The binder covers a mostly helical face of the autoinducer 2-degrading protein LsrG from Planctomycetota. Two helical stretches form most of this surface, with neighboring loops and a strand at its edge, and they present a mix of charged and hydrophobic side chains. All structures are models, and computation alone decides whether an edit counts as strengthening, weakening or preserving binding.

The target sequence, possibly one domain of the protein, is: MPQPEFAIAVTFEIKPEFVEQFHARILQQATDSLTKEPGCCQFDVLLDEAVPTTFFLYETYVDAAAFDAHKQTEHFADYDRAVADWVIGKSVRRLKMVSRS

The starting antibody Fv is: VH: DVQLQESGPSLVKPSQTLSLTCSVTGDSITDKFLSWIRKFPGNRLEYMGYVYGETLTYYNPSLKSRISITRDTSKNQYYLDLNSVTTEDTATYYCANTFRAYWGQGTLVTVSA VL: DIVLTQSPATLSVTPGNSVSLSCRASQSVSKNLHWYQQKSHESPRLLIKFASTLVSGIPSRFSGSGSGTDFTLSINSVETEDFGMYFCQQLKGAPSTFGGGTKLEIK

In silico complex, binder last:
């Protein structure tokens, strides 16, 4: 059973007028990564309960190379281009998987 | 098994407020984007706006603050208020959860003196 | 607002033949385009999301293609239940906007 060794935590701040579109597009991206990338293990999309313009992504990959491959996919390029004008801010944290329940 | 149904007046006089209700069954509205879309004579569709949660709304700028979309989670309903209507507001009004592809059957509202 | 131009306005077809419906955007919408069907006296039904993803439950004779400004909905071997109005919707800009529709009718 492969365990993921690498994780990504992403916070997006989205322009209010585009939140509905972003919500729909990021769910499609999650599906595309999980179905098209053998190295993508988990792709959770969360919406901040108090500030519903803030999205949090928790993504896990078999290793950092699998995440690098994720960024090279055509579906990632399409998604990135589609959402670029909707985003106020984005932060990404690269994380090692120390323990998994 | 999710159903949306519009209700409200079919005839409204100019300068009055058009008020519609969307009743939702088969799912909770609490964490959904709750939207209104209208179809004019001649088949032109217009996205009117949405409400999400307690505070997040978006309204089409073409409606110029005449529009308000609100909700009542205890009744599992949401509402459209369109102020100062004119004959140009005559349309079939749909409630929709647009990105889950659930639409109500639509209700024709005629604005006429 | 982003303008979507659908063509032709009306398309007459004999059942069993294939058709293509066009939607052209006034500026790039990437793949942020949906296709809907609306039959007489019915609400719209989502067919294709994000230019080319077939919605679950929609017959495989429907397909979508395109990116940027030029988009196509294809119906392979039209069936009698397919007659009605077809609309495209862009989700790139705010407000989201719809095309004027193509009426698919029996020849």

Numbering runs sequentially along each chain and follows no antibody scheme. Binder residues are labeled heavy or light, and unlabeled residues belong to the target. Each mutant is built on, and compared with, the best design so far, called the parent sequence.

Heavy F99M changes a CDR-H3 phenylalanine that packs against E20 and Q21. The mutant scores level with the parent sequence and is not kept. Methionine stays against E20 and exchanges Q21 for A24, which suggests that a flexible hydrophobic chain can stand in for the ring.

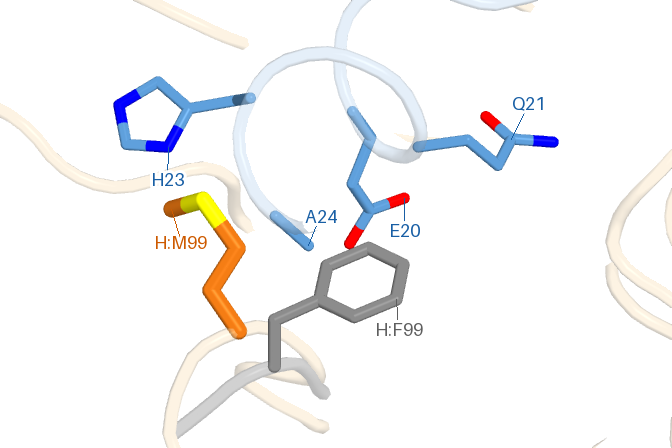
Heavy F99M near E20, Q21, H23 and A24, with the old side chain in gray, the new one in orange and target residues in blue. Only one of the repeated predictions is pictured each time, with dashes for its possible hydrogen bonds; the discussion ignores those that don't recur across predictions.

Heavy F33L replaces a CDR-H1 ring that rests on V19, E20 and H23. This edit is predicted to impair binding severely, and the mutant cannot be placed on the target with confidence. Leucine is also hydrophobic, so the site probably depends on the size or flat shape of the ring.

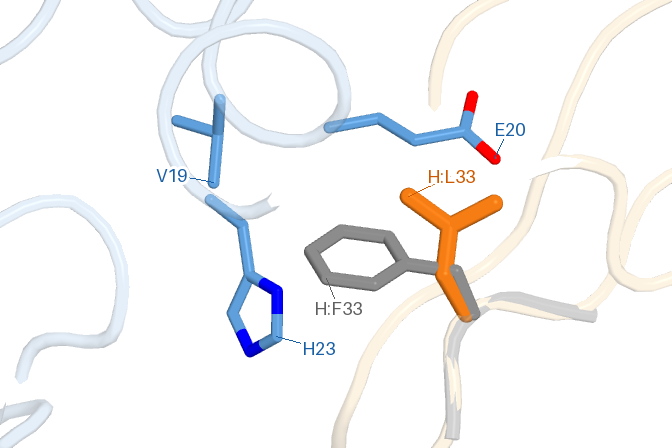
Heavy F33L, overlaid on the parent pose, with V19, E20 and H23.

Heavy F99L returns to the phenylalanine beside E20 and Q21. Predicted binding is essentially unchanged, and the parent sequence stands. Leucine lies against H23 and A24 instead, apparently trading one patch of the helix for another of similar value.

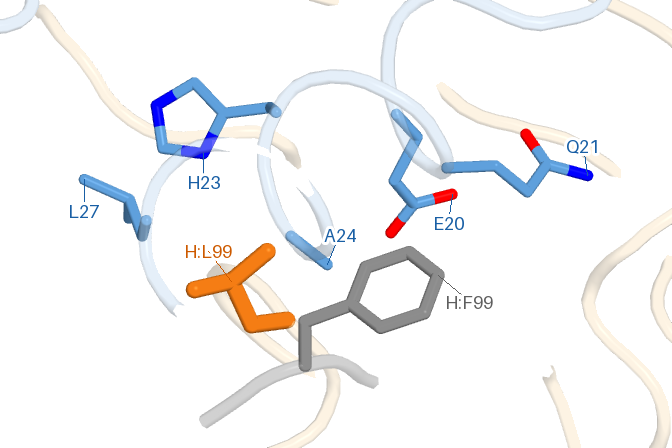
Heavy F99L with E20, Q21, H23, A24 and L27.

Light K49G removes a framework lysine that grazes Q28, while light A94T enlarges a CDR-L3 alanine that sits against E17 and F18. The mutant scores below the parent sequence. Glycine makes no lasting contact, and threonine hydrogen-bonds to E17 but leaves F18. Elsewhere, heavy L56 reaches T53 and light K92 loses its hydrogen bond to the R81 backbone. The lost contacts may outweigh the new ones, though the cost cannot be assigned to either edit.

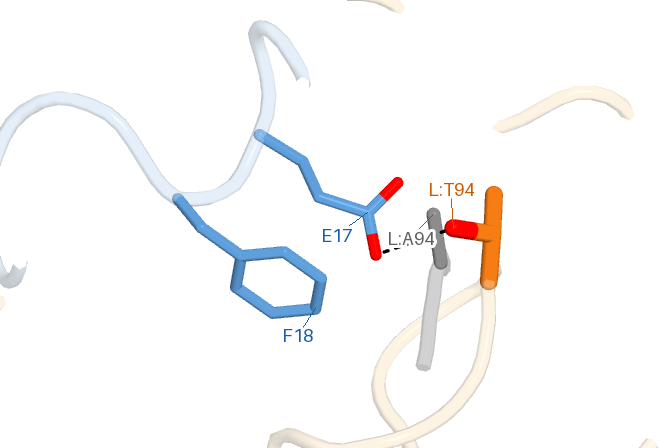
Light A94T with E17 and F18, the parent binder overlaid on the mutant pose.

Light N32W puts tryptophan in place of a CDR-L1 asparagine that touches W86. The mutant falls far below the parent sequence in score and has no reliable binding mode. The bulky indole probably cannot fit where the two helical stretches meet.

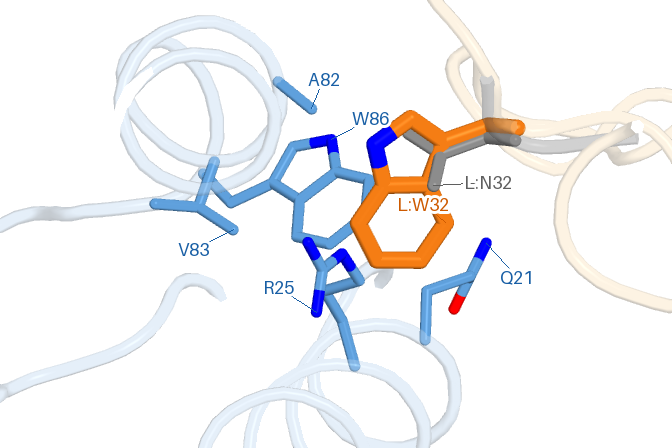
Light N32W with Q21, R25, A82, V83 and W86.

Heavy F33N removes the ring over V19, E20 and H23, and light G93L adds a side chain to a CDR-L3 glycine whose backbone hydrogen-bonds to Q21. Together they are predicted to impair binding greatly, leaving the complex uncertain. Loss of the ring could be enough, as with heavy F33L, so this says little about the glycine.

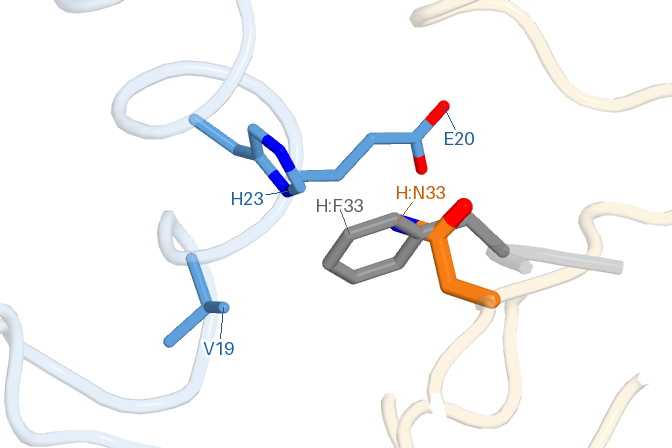
Heavy F33N with V19, E20 and H23.

Light F50Y adds a hydroxyl to a CDR-L2 ring that lies on A24, R25 and Q28. The edit is predicted to improve binding and enters the parent sequence. Tyrosine remains against R25 and Q28 but no longer packs on A24. A more polar ring plausibly suits these polar neighbors, although the contacts alone do not explain the gain.

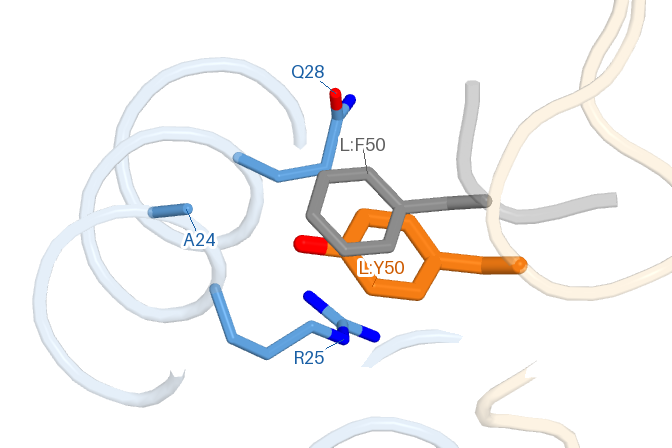
Light F50Y with A24, R25 and Q28.

Heavy Y52F takes the hydroxyl off a CDR-H2 ring that contacts L47 and P52, and light S96K lengthens a CDR-L3 serine that has no steady contact with the target. This mutant scores above the parent sequence, and both edits are carried forward. Phenylalanine packs against L47, while lysine forms a salt bridge with E20 and lies along Q21. Heavy T98 also gains a hydrogen bond to E20 and heavy F99 reaches L27, whereas heavy Y50 loses its bond to the P16 backbone. Better pairing of the E20 carboxylate is an appealing explanation, but a less polar ring beside L47 may also help, and neither edit is tested alone.

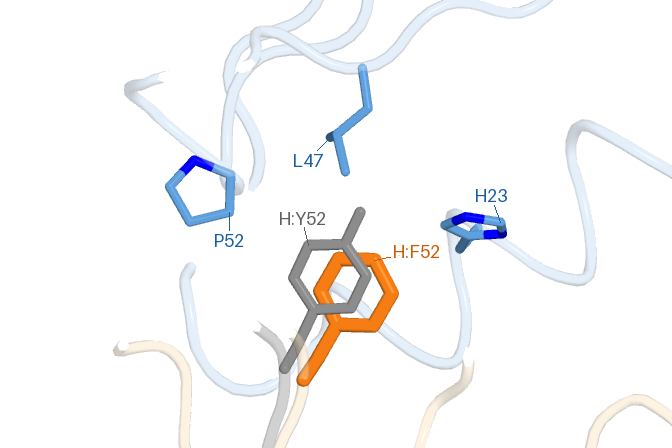
Heavy Y52F with H23, L47 and P52.

Heavy F33I alters the ring on V19, E20 and H23, and heavy Y50K replaces a CDR-H2 tyrosine that packs against E20. The predicted loss of binding is large, and no dependable pose emerges. Lysine could in principle pair with E20, but any such benefit appears unable to offset the removal of both rings.

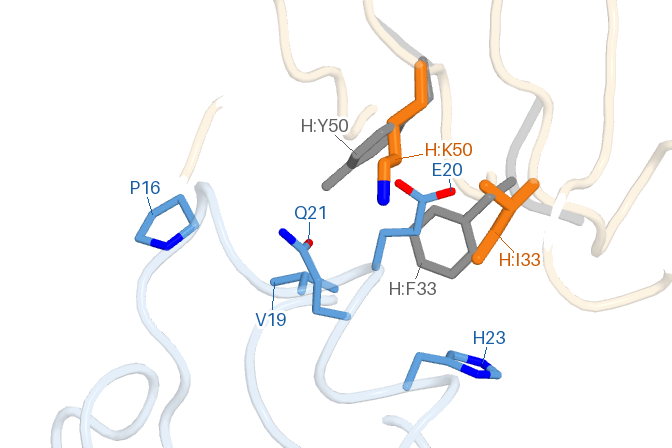
Heavy Y50K and heavy F33I, overlaid on the parent pose, with P16, V19, E20, Q21 and H23.

Light Y50D swaps the ring on R25 and Q28 for aspartate, together with light G93L at the glycine bonded to Q21. The pair scores far below the parent sequence. Aspartate only brushes R25, and leucine skims F18 and D85 without the backbone bond to Q21. The heavy chain gains contacts at P16 and T53, but heavy Y47 and heavy Y50 let go of E20, and heavy F99 leaves L27. These distant changes suggest that the whole Fv shifts, perhaps from lost ring packing, crowding at the former glycine, or both.

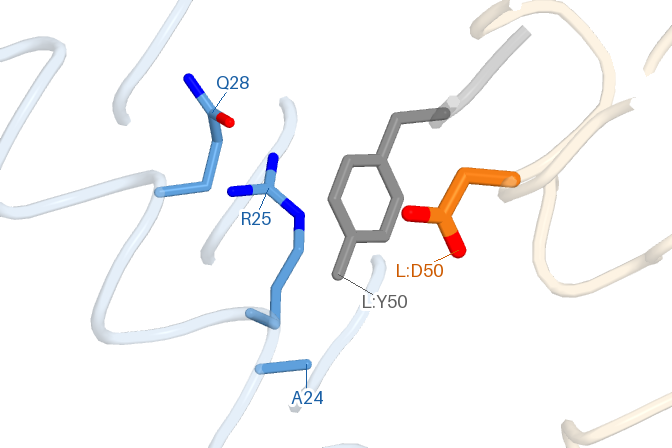
Light Y50D with A24, R25 and Q28.

Heavy F33H puts a smaller, polar ring over V19, E20 and H23, while heavy L56V shortens a CDR-H2 leucine that touches V19 and P52. The combination is predicted to impair binding sharply and yields no trustworthy placement. Both edits reduce the hydrophobic surface available to V19, which may be their shared cost.

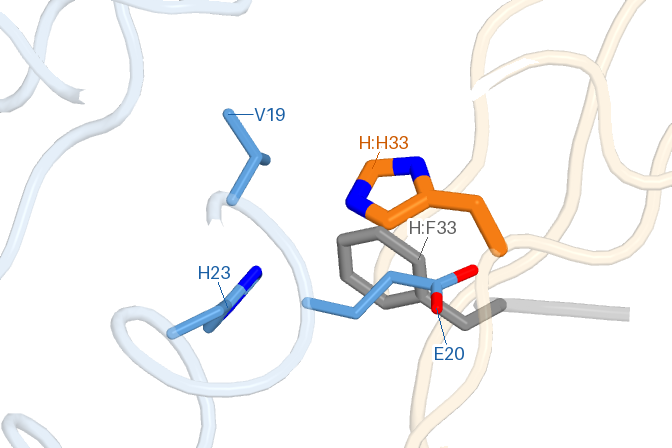
Heavy F33H with V19, E20 and H23.

Heavy F33Y adds a hydroxyl to the same ring, and heavy F99D introduces a charge where phenylalanine now packs against H23, A24 and L27. The score drops far below that of the parent sequence. Tyrosine keeps the contacts with V19, E20 and H23 and adds a hydrogen bond to H23, but aspartate makes only glancing contact with E20 and A24. Heavy T98 loses its bond to E20, while heavy R100 forms a salt bridge there and heavy Y50 and light K92 regain bonds to the target backbone. The aspartate is the likelier cause, since it gives up hydrophobic packing and sets a negative charge near E20, but the tyrosine is not tested separately.

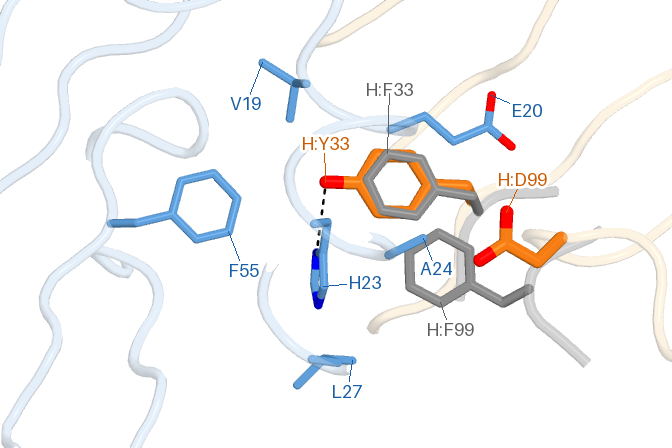
Heavy F33Y and heavy F99D with V19, E20, H23, A24, L27 and F55.

Light K31R changes a CDR-L1 lysine that forms a salt bridge with D78, and light A94W enlarges the alanine against E17 and F18. Predicted binding is much weaker, and the position of the Fv becomes uncertain. Arginine preserves the charge, so crowding by tryptophan is the more plausible, though unproven, explanation.

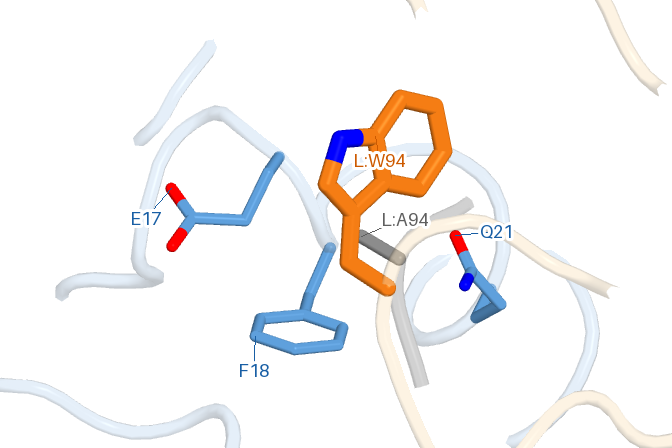
Light A94W with E17, F18 and Q21.

Heavy Y50N changes only the tyrosine that packs against E20. The edit is predicted to impair binding heavily, again without a credible pose. Asparagine can form hydrogen bonds but lacks the reach and breadth of the ring, so packing probably matters most here, consistent with the mutant carrying heavy Y50K.

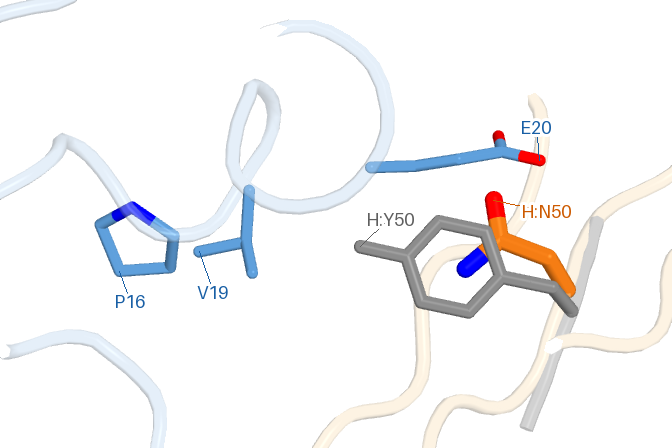
Heavy Y50N, overlaid on the parent pose, with P16, V19 and E20.

Light V55A trims a CDR-L2 valine that makes no lasting contact with the target. The mutant scores about the same as the parent sequence and is set aside. Alanine also stays clear of the target, as expected for a position outside the interface.

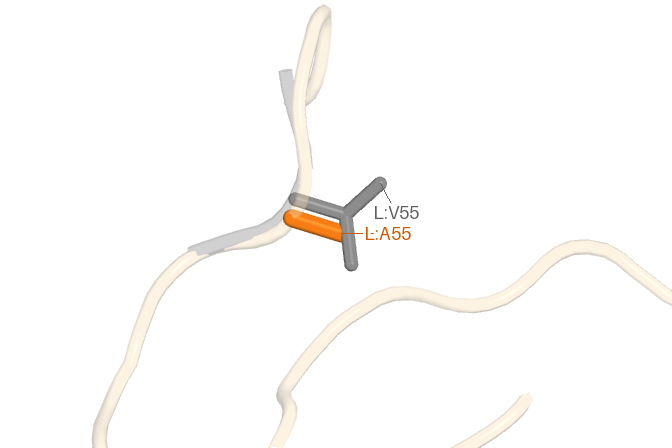
Light V55A, with no target residue near enough to be drawn.

Heavy L56D replaces the leucine on V19 and P52 with an acid of similar size. It scores far below the parent sequence. Aspartate still touches P52 but loses V19, and the hydrogen bond from heavy T98 to E20 disappears. A carboxylate is probably a poor match for this hydrophobic patch.

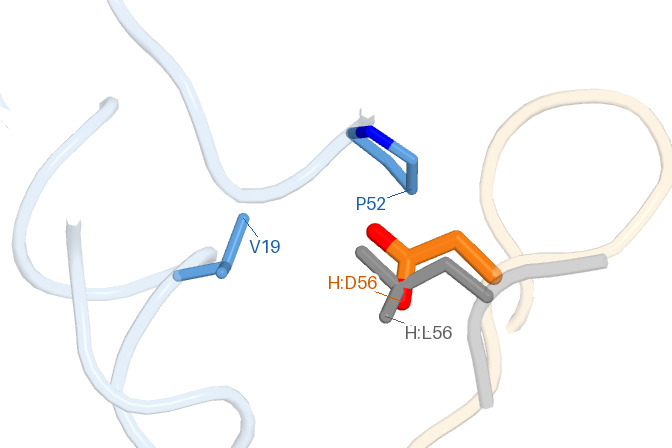
Heavy L56D with V19 and P52.

Heavy F99L is made again, now in a parent sequence where the phenylalanine contacts H23, A24 and L27. This time it is predicted to improve binding and is retained. Leucine packs against E20, H23 and A24. The background has since acquired light F50Y, heavy Y52F and light S96K, and a smaller side chain may fit better with light K96 also reaching E20. The contacts do not settle the reason, but an edit with no predicted effect in one background can be worth retesting in another.

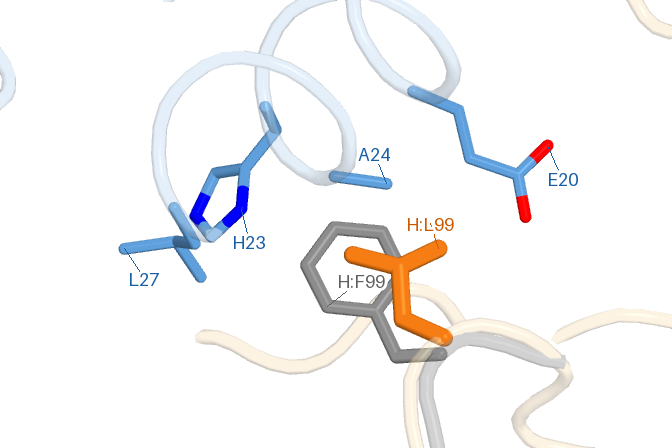
Heavy F99L with E20, H23, A24 and L27.

Heavy K32G removes a CDR-H1 lysine with no steady target contact, and light N32E replaces an asparagine that now packs against A82 and W86 and hydrogen-bonds to the A82 backbone. The mutant scores above the parent sequence, and both edits are kept. The glycine remains away from the target, while glutamate packs against R25 and A82 and forms a salt bridge with R25. Light S30 gains contact with R81, and light K92 bonds to the backbones of R81 and A82. In exchange, heavy L99 leaves E20 and light Y50 loses a hydrogen bond to the R25 backbone. A slender acid that pairs with R25 plausibly fits where tryptophan does not, although heavy K32G could contribute indirectly.

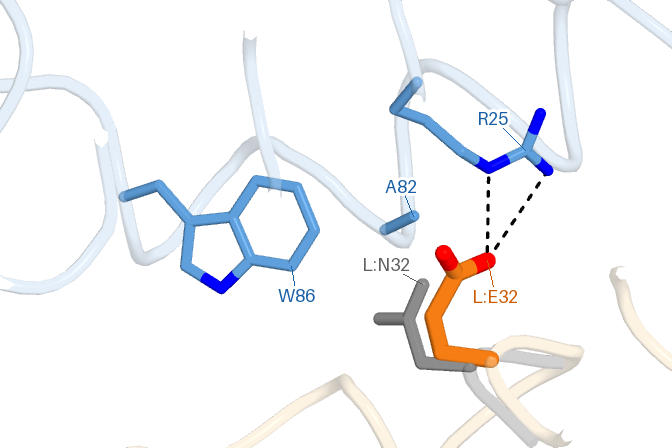
Light N32E with R25, A82 and W86.

This mutant is the best design overall. It carries heavy K32G, Y52F and F99L with light N32E, F50Y and S96K, scores far above the starting Fv, and has a confidently modelled interface.

Its sequence is: VH: DVQLQESGPSLVKPSQTLSLTCSVTGDSITDGFLSWIRKFPGNRLEYMGYVFGETLTYYNPSLKSRISITRDTSKNQYYLDLNSVTTEDTATYYCANTLRAYWGQGTLVTVSA VL: DIVLTQSPATLSVTPGNSVSLSCRASQSVSKELHWYQQKSHESPRLLIKYASTLVSGIPSRFSGSGSGTDFTLSINSVETEDFGMYFCQQLKGAPKTFGGGTKLEIK

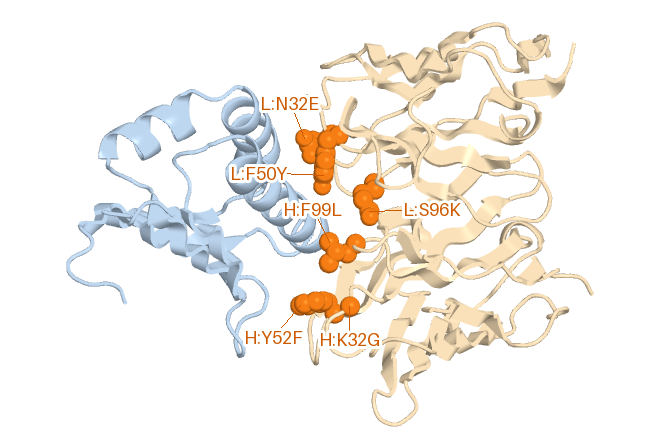
The final complex, with the target in pale blue, the binder in pale orange and side chains that differ from the start as orange spheres.

The predictions favor aromatic and hydrophobic cover for the helix bearing V19, E20 and H23. Phenylalanine at heavy 33 and tyrosine at heavy 50 have the strongest support, since a lone substitution at either greatly weakens predicted binding. Heavy 56 is best kept hydrophobic against V19 and P52, next to heavy F52 on H23, L47 and P52. Heavy 99 accepts several hydrophobic side chains, with leucine preferred in the later background.

Around this packing, the predictions favor polar partners for the target's charges. E20 pairs with light K96 and takes hydrogen bonds from heavy Y47 and heavy T98. R25 meets light E32 and the ring of light Y50, while D78 and D85 pair with light K31 and light K92. Small residues at light 93 and 94 appear to suit the close approach to Q21, E17 and F18, although that evidence comes from paired edits. The changes to avoid are loss of the rings at heavy 33 and heavy 50, aspartate at heavy 56 and probably at heavy 99, tryptophan at light 32, and probably added bulk at light 93 or 94.